A nanobody against a LytTR family DNA-binding domain

The target was a LytTR family DNA-binding domain-containing protein from an unclassified Nesterenkonia, and the sequence used may represent just one domain of it. The binder was a 124-residue nanobody, numbered sequentially rather than by an antibody scheme. All structures and effects on binding here came from a prediction model and are presumably reasonable guesses, but none was measured.

Target sequence: MQKDGRTMLVDGDSIVYASAARGYSSLKLGDERVLVSFSLNELERRLQGHFFRVHRSYLVNLRYVRELVPDFRGALVLVMNDRQRSRVEVSRRHARELRRRLGV

Starting nanobody: QVQLQESGGGLVQPGGSLRLSCAASGRDDLTNYMGWFRQAPGKGREFVASIHEISGSTDYTDSVKGRFTISRDNAKNTMYLQMNNLKPEDTATYYCARLLFLRIYGRGPRYAHWGQGTQVTVSS

Predicted starting complex, target first:
Amino acid sequence: MQKDGRTMLVDGDSIVYASAARGYSSLKLGDERVLVSFSLNELERRLQGHFFRVHRSYLVNLRYVRELVPDFRGALVLVMNDRQRSRVEVSRRHARELRRRLGV
Amino acid sequence: QVQLQESGGGLVQPGGSLRLSCAASGRDDLTNYMGWFRQAPGKGREFVASIHEISGSTDYTDSVKGRFTISRDNAKNTMYLQMNNLKPEDTATYYCARLLFLRIYGRGPRYAHWGQGTQVTVSS
Repeated sequence: MQKDGRTMLVDGDSIVYASAARGYSSLKLGDERVLVSFSLNELERRLQGHFFRVHRSYLVNLRYVRELVPDFRGALVLVMNDRQRSRVEVSRRHARELRRRLGV
Repeated sequence: QVQLQESGGGLVQPGGSLRLSCAASGRDDLTNYMGWFRQAPGKGREFVASIHEISGSTDYTDSVKGRFTISRDNAKNTMYLQMNNLKPEDTATYYCARLLFLRIYGRGPRYAHWGQGTQVTVSS
């Protein structure tokens, strides 16, 4: 993983989720956010295993999911197991794929 | 195939201590938590404690906070529940479990793997 034109090694297990940020991606690393020069599409290809695209704007490490709940409109939301209990919306398109992957 | 084997249950007097162990074997790439549940006669199975397999963060039901400590030895793939200051109300069959999520709307326990249980009895 790279950050701001410098080479930086990021442990994949430390990434809670990634979000799109105008030509960059914002990685949630425990309690911190780090910008990297990869798009979510590039991160999705490079990060394998437990990472799953849940929204055009979100790539999630399923190992860090705490809860799977609906929001007030019935849309699926992942509550992450970080201190902030980050909430990540799952798009309707990706919700079908996610349910199949998890058997729910 | 995930297999879970509990040990460490027994009979103890009020105020005493026990340490439960749960040895896990097999791999399930989808489970993210290990936990302890208990079931007293005539009651449903209730959550006691959980530990997140990556971060090590823990959760406890209120009635055991300050008395019970969940821990994990990653090298041995074994989870422990240290139970101190035991009370008669703690009497139950204790089950270890591997869980995908701590809370799932509308889905059954297909993502949970359970042990066979170990009896804890707290009595004079």

The site centered on the target's R66–P70 strand, the preceding L62–V65 loop, nearby N81 and the C-terminal L102–V104. In the starting model, the binder's CDR1 and CDR2 gathered around target R63–R66 and N81. CDR3 ran along the strand, pairing its backbone with target R66 and L68, and also reached the C terminus.

The first variant, Y111F in CDR3, was predicted to boost binding. The tyrosine had hydrogen-bonded to the backbone of target L102, G103 and V104. Phenylalanine gave up those bonds but still lay against G103 and V104, while CDR1 rearranged its hydrogen bonds. The hydroxyl thus seemed dispensable, though the contacts did not clearly explain the gain. This variant became the current lead.

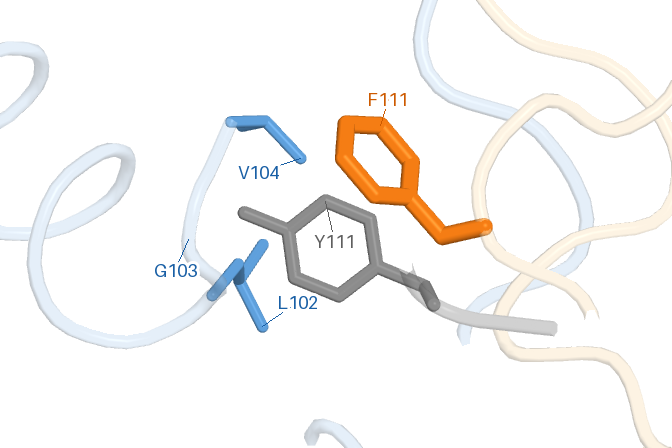
Y111F beside target L102, G103 and V104, with the old side chain in gray, the new one in orange and target residues in blue. Throughout, dashed lines are the polar contacts of just the one model drawn; the discussion ignores those that don't recur across predictions.

S55G in CDR2 gave a large predicted loss. The serine had hydrogen-bonded to target N81, whereas glycine made no lasting contact, and binder T31 and E53 lost their links to target R63. Removing the side chain may have both cost a polar contact and loosened the loop. S55 stayed.

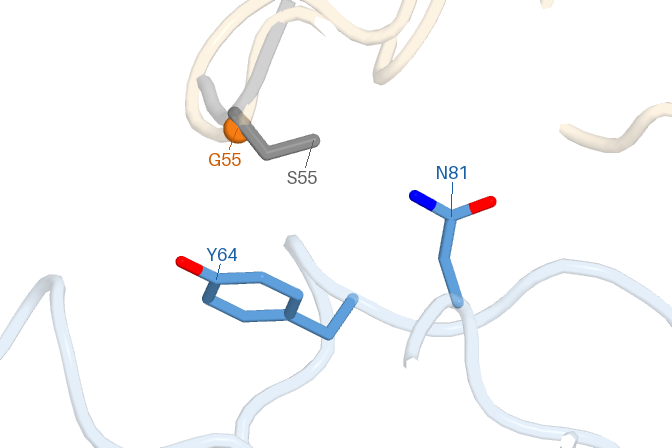
S55G with target Y64 and N81.

Pairing I54P in CDR2 with I104Y in CDR3 produced a predicted gain. Proline rested against target R63 and Y64 just as isoleucine had. At binder position 104, isoleucine had only grazed target L68, while tyrosine settled against both L68 and V104. The broader ring plausibly covered this nonpolar patch better, and proline may have stiffened CDR2, but their shares could not be separated. Both were carried forward.

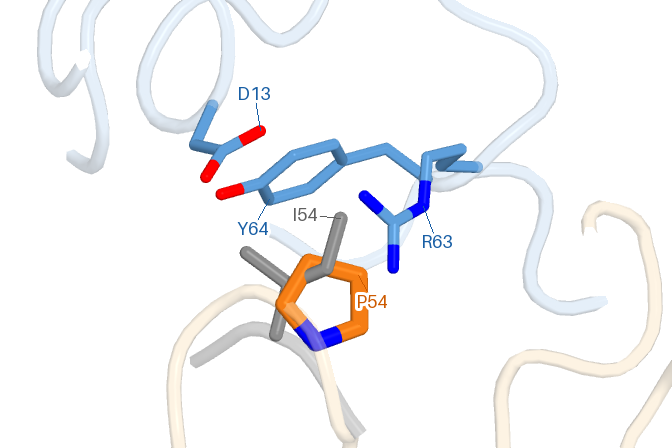
I54P with target D13, R63 and Y64.

L102R in CDR3 was predicted to diminish binding. Arginine preserved the leucine's backbone pairing and side-chain contact with target R66, but put a positive charge next to that residue's own. Repulsion was the likely cost, and the current lead kept its leucine.

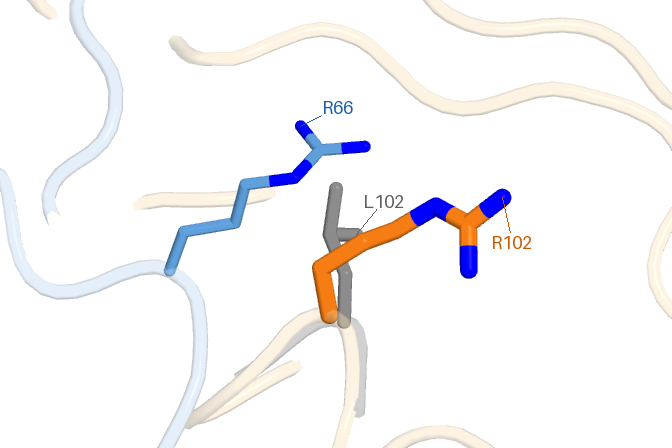
L102R next to target R66.

A large predicted loss followed N32E in CDR1 with H52T in CDR2. Binder N32 had hydrogen-bonded to target R63, and H52 had bonded to the R63 backbone and N81 while leaning on Y64. The variant could not be placed reliably, so its contacts were unknown. Threonine may have been too short to span the histidine's partners, but the glutamate could equally have been responsible. Neither was kept.

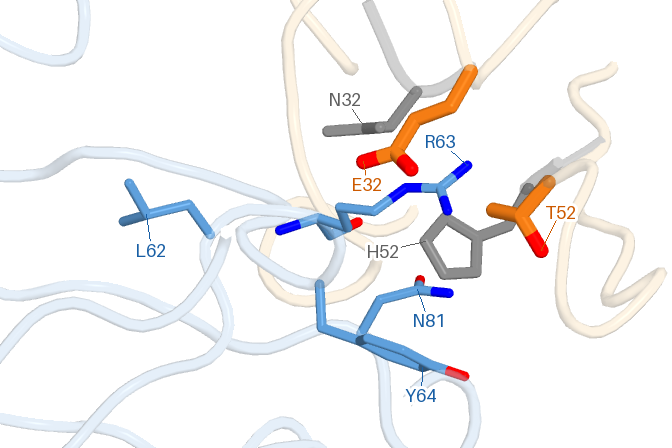
H52T and N32E, with the variant laid onto the earlier design's pose, near target L62, R63, Y64 and N81.

Combining P54I with Y104K was predicted to diminish binding sharply. The restored isoleucine touched target R63 and Y64 as proline had, while lysine reached target L68 but no longer V104. A flexible, charged chain was probably a poor replacement for a ring on that patch, although losing proline may also have mattered. The current lead was unchanged.

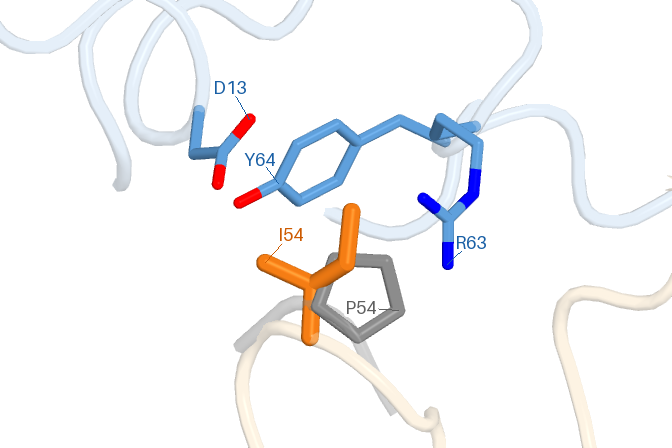
P54I with target D13, R63 and Y64.

Y33G in CDR1 together with H52Y also brought a large predicted loss. Binder Y33 had hydrogen-bonded to the target's V65 backbone and lain against V65, R66 and N81, none of which glycine held. Tyrosine at 52 still touched target N81 but lacked the histidine's hydrogen bonds and its contact with Y64. Binder S57 and D59 also lost links to target N81 and R66. New CDR1 contacts, including a salt bridge from binder D29 to target R101, apparently could not compensate, and the pair was dropped.

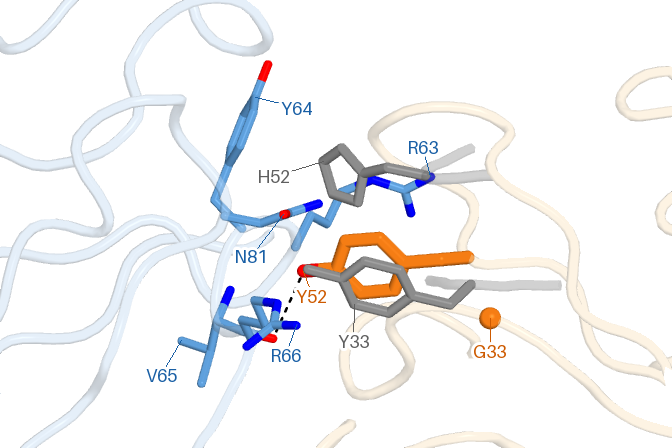
H52Y and Y33G with target R63, Y64, V65, R66 and N81.

S55I with R103N in CDR3 was predicted to weaken binding greatly. In the current lead, binder S55 sat against target Y64, and R103 formed a salt bridge with target E67 and paired with the L68 backbone. The model found no trustworthy placement for the variant. Asparagine could not supply that salt bridge, and isoleucine may have crowded CDR2, but both explanations remained conjecture. The pair was set aside.

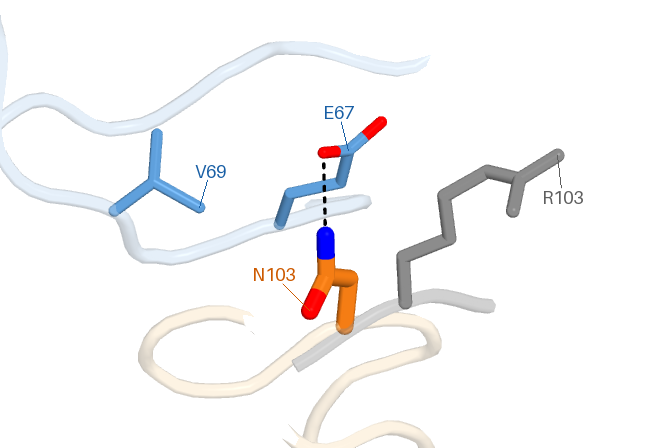
R103N with target E67 and V69.

L30Y in CDR1 with F111W left predicted binding about the same. Binder L30 had only brushed target R101, and tyrosine found no consistent partner. Tryptophan traded the phenylalanine's contact with target V104 for glancing ones with L102 and G103. The larger rings seemed to add nothing useful and were not adopted.

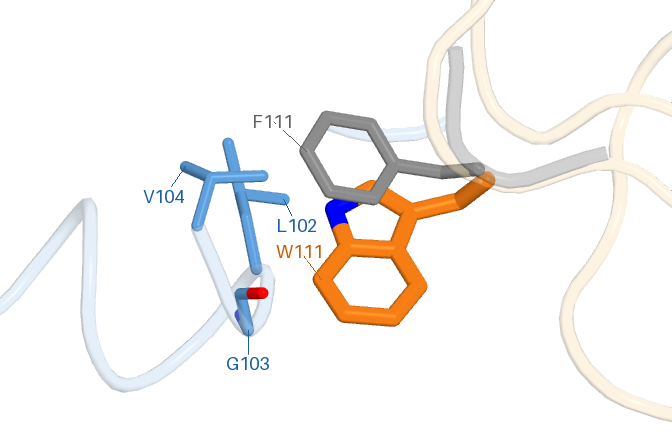
F111W beside target L102, G103 and V104.

N32S with R110E in CDR3 yielded a predicted gain. Serine stayed against target R63 and hydrogen-bonded to its backbone, where asparagine had bonded to the side chain. Binder R103 added backbone pairing with target R66, while Y33 lost contact with that residue. Neither residue at binder position 110 touched the target steadily. The shorter serine may have seated CDR1 better, or the charge reversal may have suited this arginine-rich site from a distance. The pair entered the current lead together.

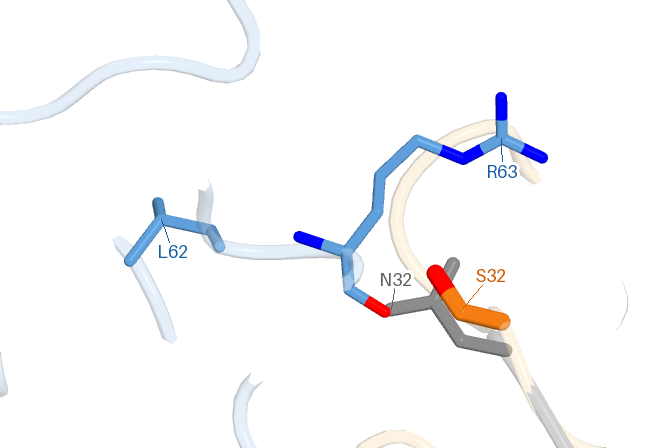
N32S with target L62 and R63.

F101G in CDR3 was predicted to diminish binding. The phenylalanine had nestled against target V65, L68 and V104, whereas glycine only skimmed V65 and R66. Binder R103 lost its pairing with target R66, and Y104 lost a hydrogen bond it had by then formed with target R99. A nonpolar side chain here probably both filled space and steadied CDR3, so glycine was rejected.

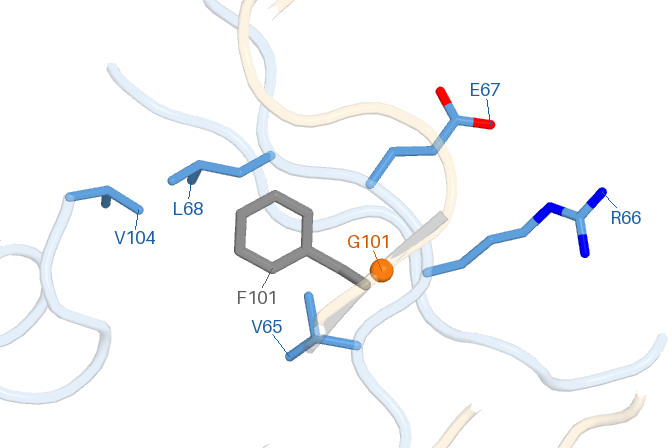
F101G with target V65, R66, E67, L68 and V104.

Tried again on the updated lead, L102R gave a predicted loss. Backbone pairing with target R66 survived, but the like charges were once more close together, and binder S55 slipped off target Y64. The repeat supported repulsion as the explanation, and leucine remained.

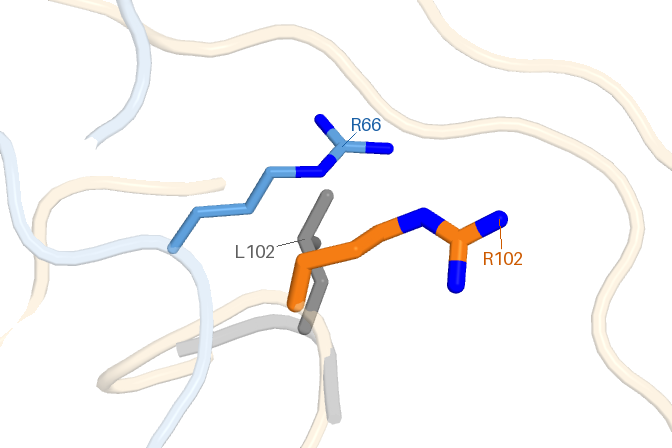
L102R next to target R66.

L102R combined with Y104I led to a large predicted loss. The arginine again sat near target R66. Isoleucine retained none of the tyrosine's contacts with target L68, V104 and R99, and binder D59 lost a salt bridge to target R85. Because L102R alone had cost less on the same lead, the extra loss pointed to the value of Y104. Neither substitution was retained.

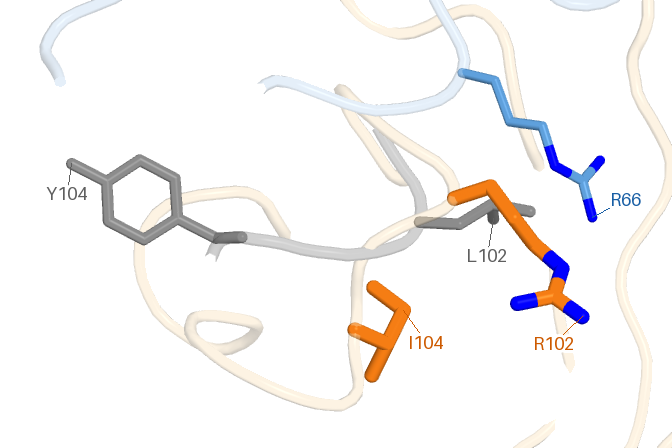
Y104I and L102R, with the old binder laid onto the new pose, near target R66.

F101M was predicted to boost binding. Methionine lay against target E67 and L68, in place of the ring's contacts with V65, L68 and V104, and binder S32 gained a hydrogen bond to the side chain of target R63. Taken with the glycine result, this suggested that the position needed nonpolar bulk, and that a flexible chain fitted along the strand better than a rigid ring. The variant became the current lead.

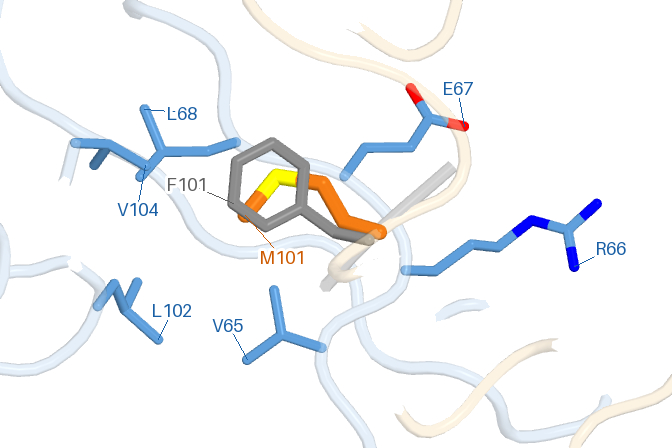
F101M with target V65, R66, E67, L68, L102 and V104.

E53D with S57L, both in CDR2, caused a large predicted loss. Aspartate formed a salt bridge with target R63, which the glutamate had hardly reached. Leucine gave up the serine's hydrogen bond to target N81 and lay against D82 and R83 instead. Exchanging that bond for a greasy group among charged residues may have outweighed the new bridge, though neither substitution was tested alone. The current lead stood.

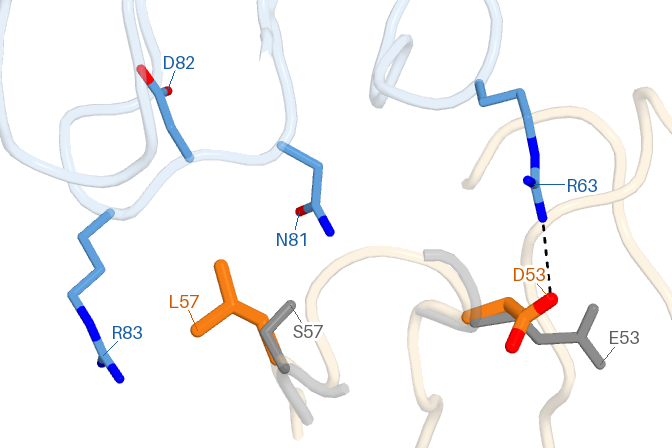
S57L and E53D with target R63, N81, D82 and R83.

E53D with P54T was likewise predicted to diminish binding sharply. This time aspartate made no stable contact, and threonine kept the proline's contact with target Y64 but not R63. Binder S32, S55 and Y105 also lost contacts with target R63, Y64 and L68, respectively. A change in CDR2's shape may have spread across the interface, but the aspartate, common to both of these losses, could not be cleared. Both were discarded.

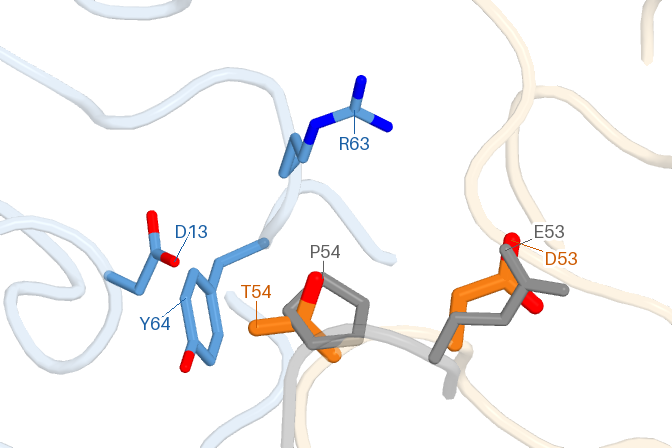
P54T and E53D with target D13, R63 and Y64.

S57T made little difference to predicted binding. Threonine kept the serine's hydrogen bond to target N81, consistent with a small hydroxyl-bearing residue being sufficient here. The current lead retained serine.

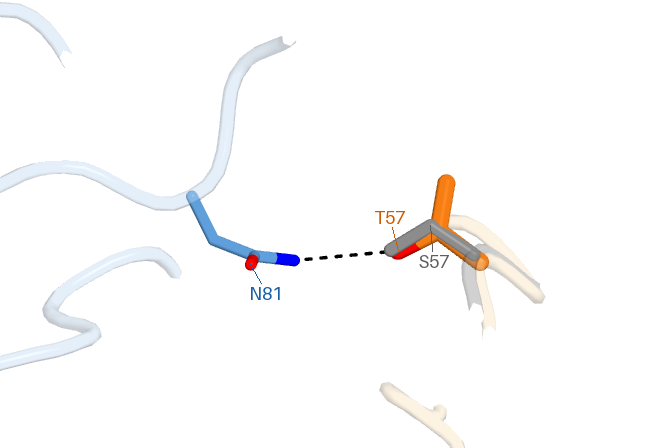
S57T with target N81.

For D29S in CDR1 with P54Q, the result was a large predicted loss. Binder D29 had rested against target H50 and hydrogen-bonded to it through the backbone, while serine only brushed H50 and R63. Glutamine still touched target R63 and Y64, yet binder S32, S55 and Y105 lost the same contacts as in the P54T variant. That echo suggested a structural role for proline, although the weakened hold on H50 may have contributed. The pair was not kept.

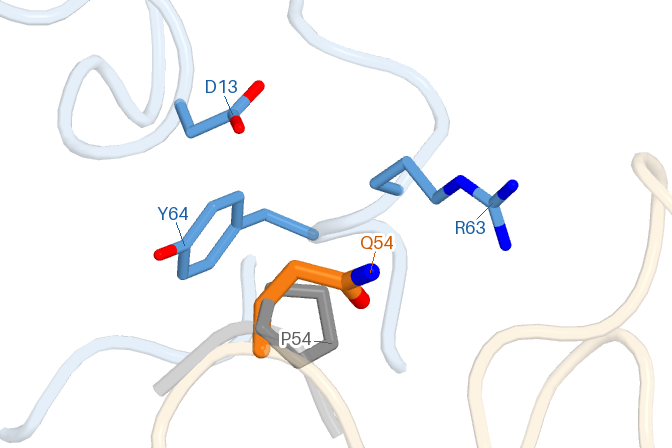
P54Q with target D13, R63 and Y64.

S32A with D59E in CDR2 was roughly neutral for predicted binding. Alanine stayed against target R63 without the serine's hydrogen bonds, and glutamate preserved the aspartate's salt bridges to target R66 and R85. Unless the effects cancelled, small size mattered more than the hydroxyl at 32, and charge more than length at 59. The current lead was retained.

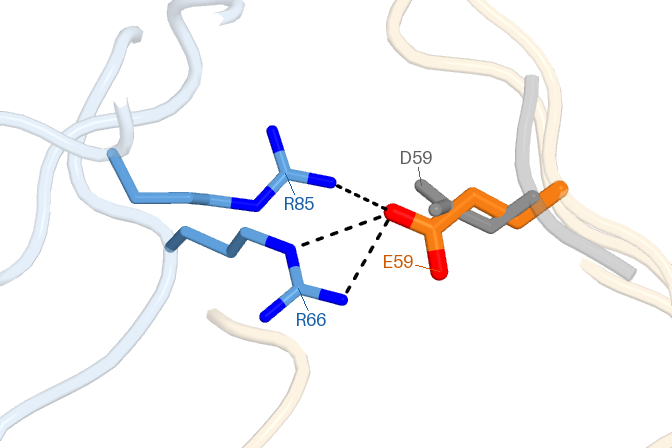
D59E with target R66 and R85.

The best design overall was the F101M variant, carrying N32S, I54P, F101M, I104Y, R110E and Y111F. It had a confidently modelled interface and a large predicted gain in binding over the start.

Final nanobody: QVQLQESGGGLVQPGGSLRLSCAASGRDDLTSYMGWFRQAPGKGREFVASIHEPSGSTDYTDSVKGRFTISRDNAKNTMYLQMNNLKPEDTATYYCARLLMLRYYGRGPEFAHWGQGTQVTVSS

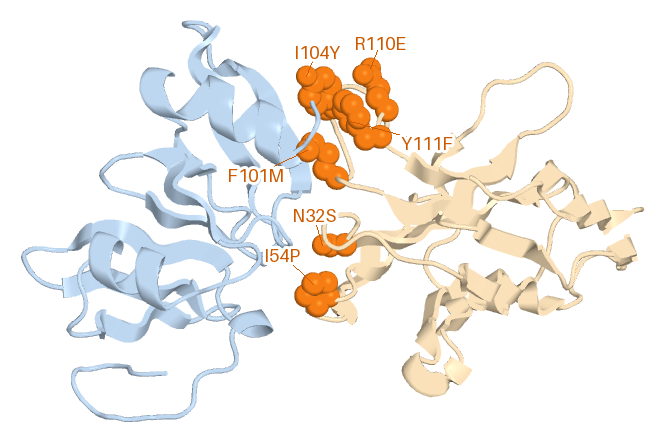
The whole final complex, with the target in pale blue, the binder in pale orange and side chains that differ from the start as orange spheres.

For this target, the predictions favored a CDR3 that paired its backbone with target R66 and L68 through binder positions 102, 103 and 105, and covered the nonpolar surface around target L68 and V104. Methionine suited binder position 101, uncharged leucine 102, tyrosine 104 and phenylalanine 111. Around target R63, Y64 and N81, they favored a small residue at binder position 32, proline at 54, serine at 55, serine or threonine at 57, and an acid at 59 facing target R66 and R85. Binder D29, Y33, H52, E53 and R103 looked worth keeping, although each was changed only in a pair.

The clearest things to avoid were a positive charge at binder position 102, beside target R66, and glycine at 55 or 101. Every variant that replaced P54 or Y104 also had a large predicted loss, as did the one with leucine at 57, though each carried another substitution as well.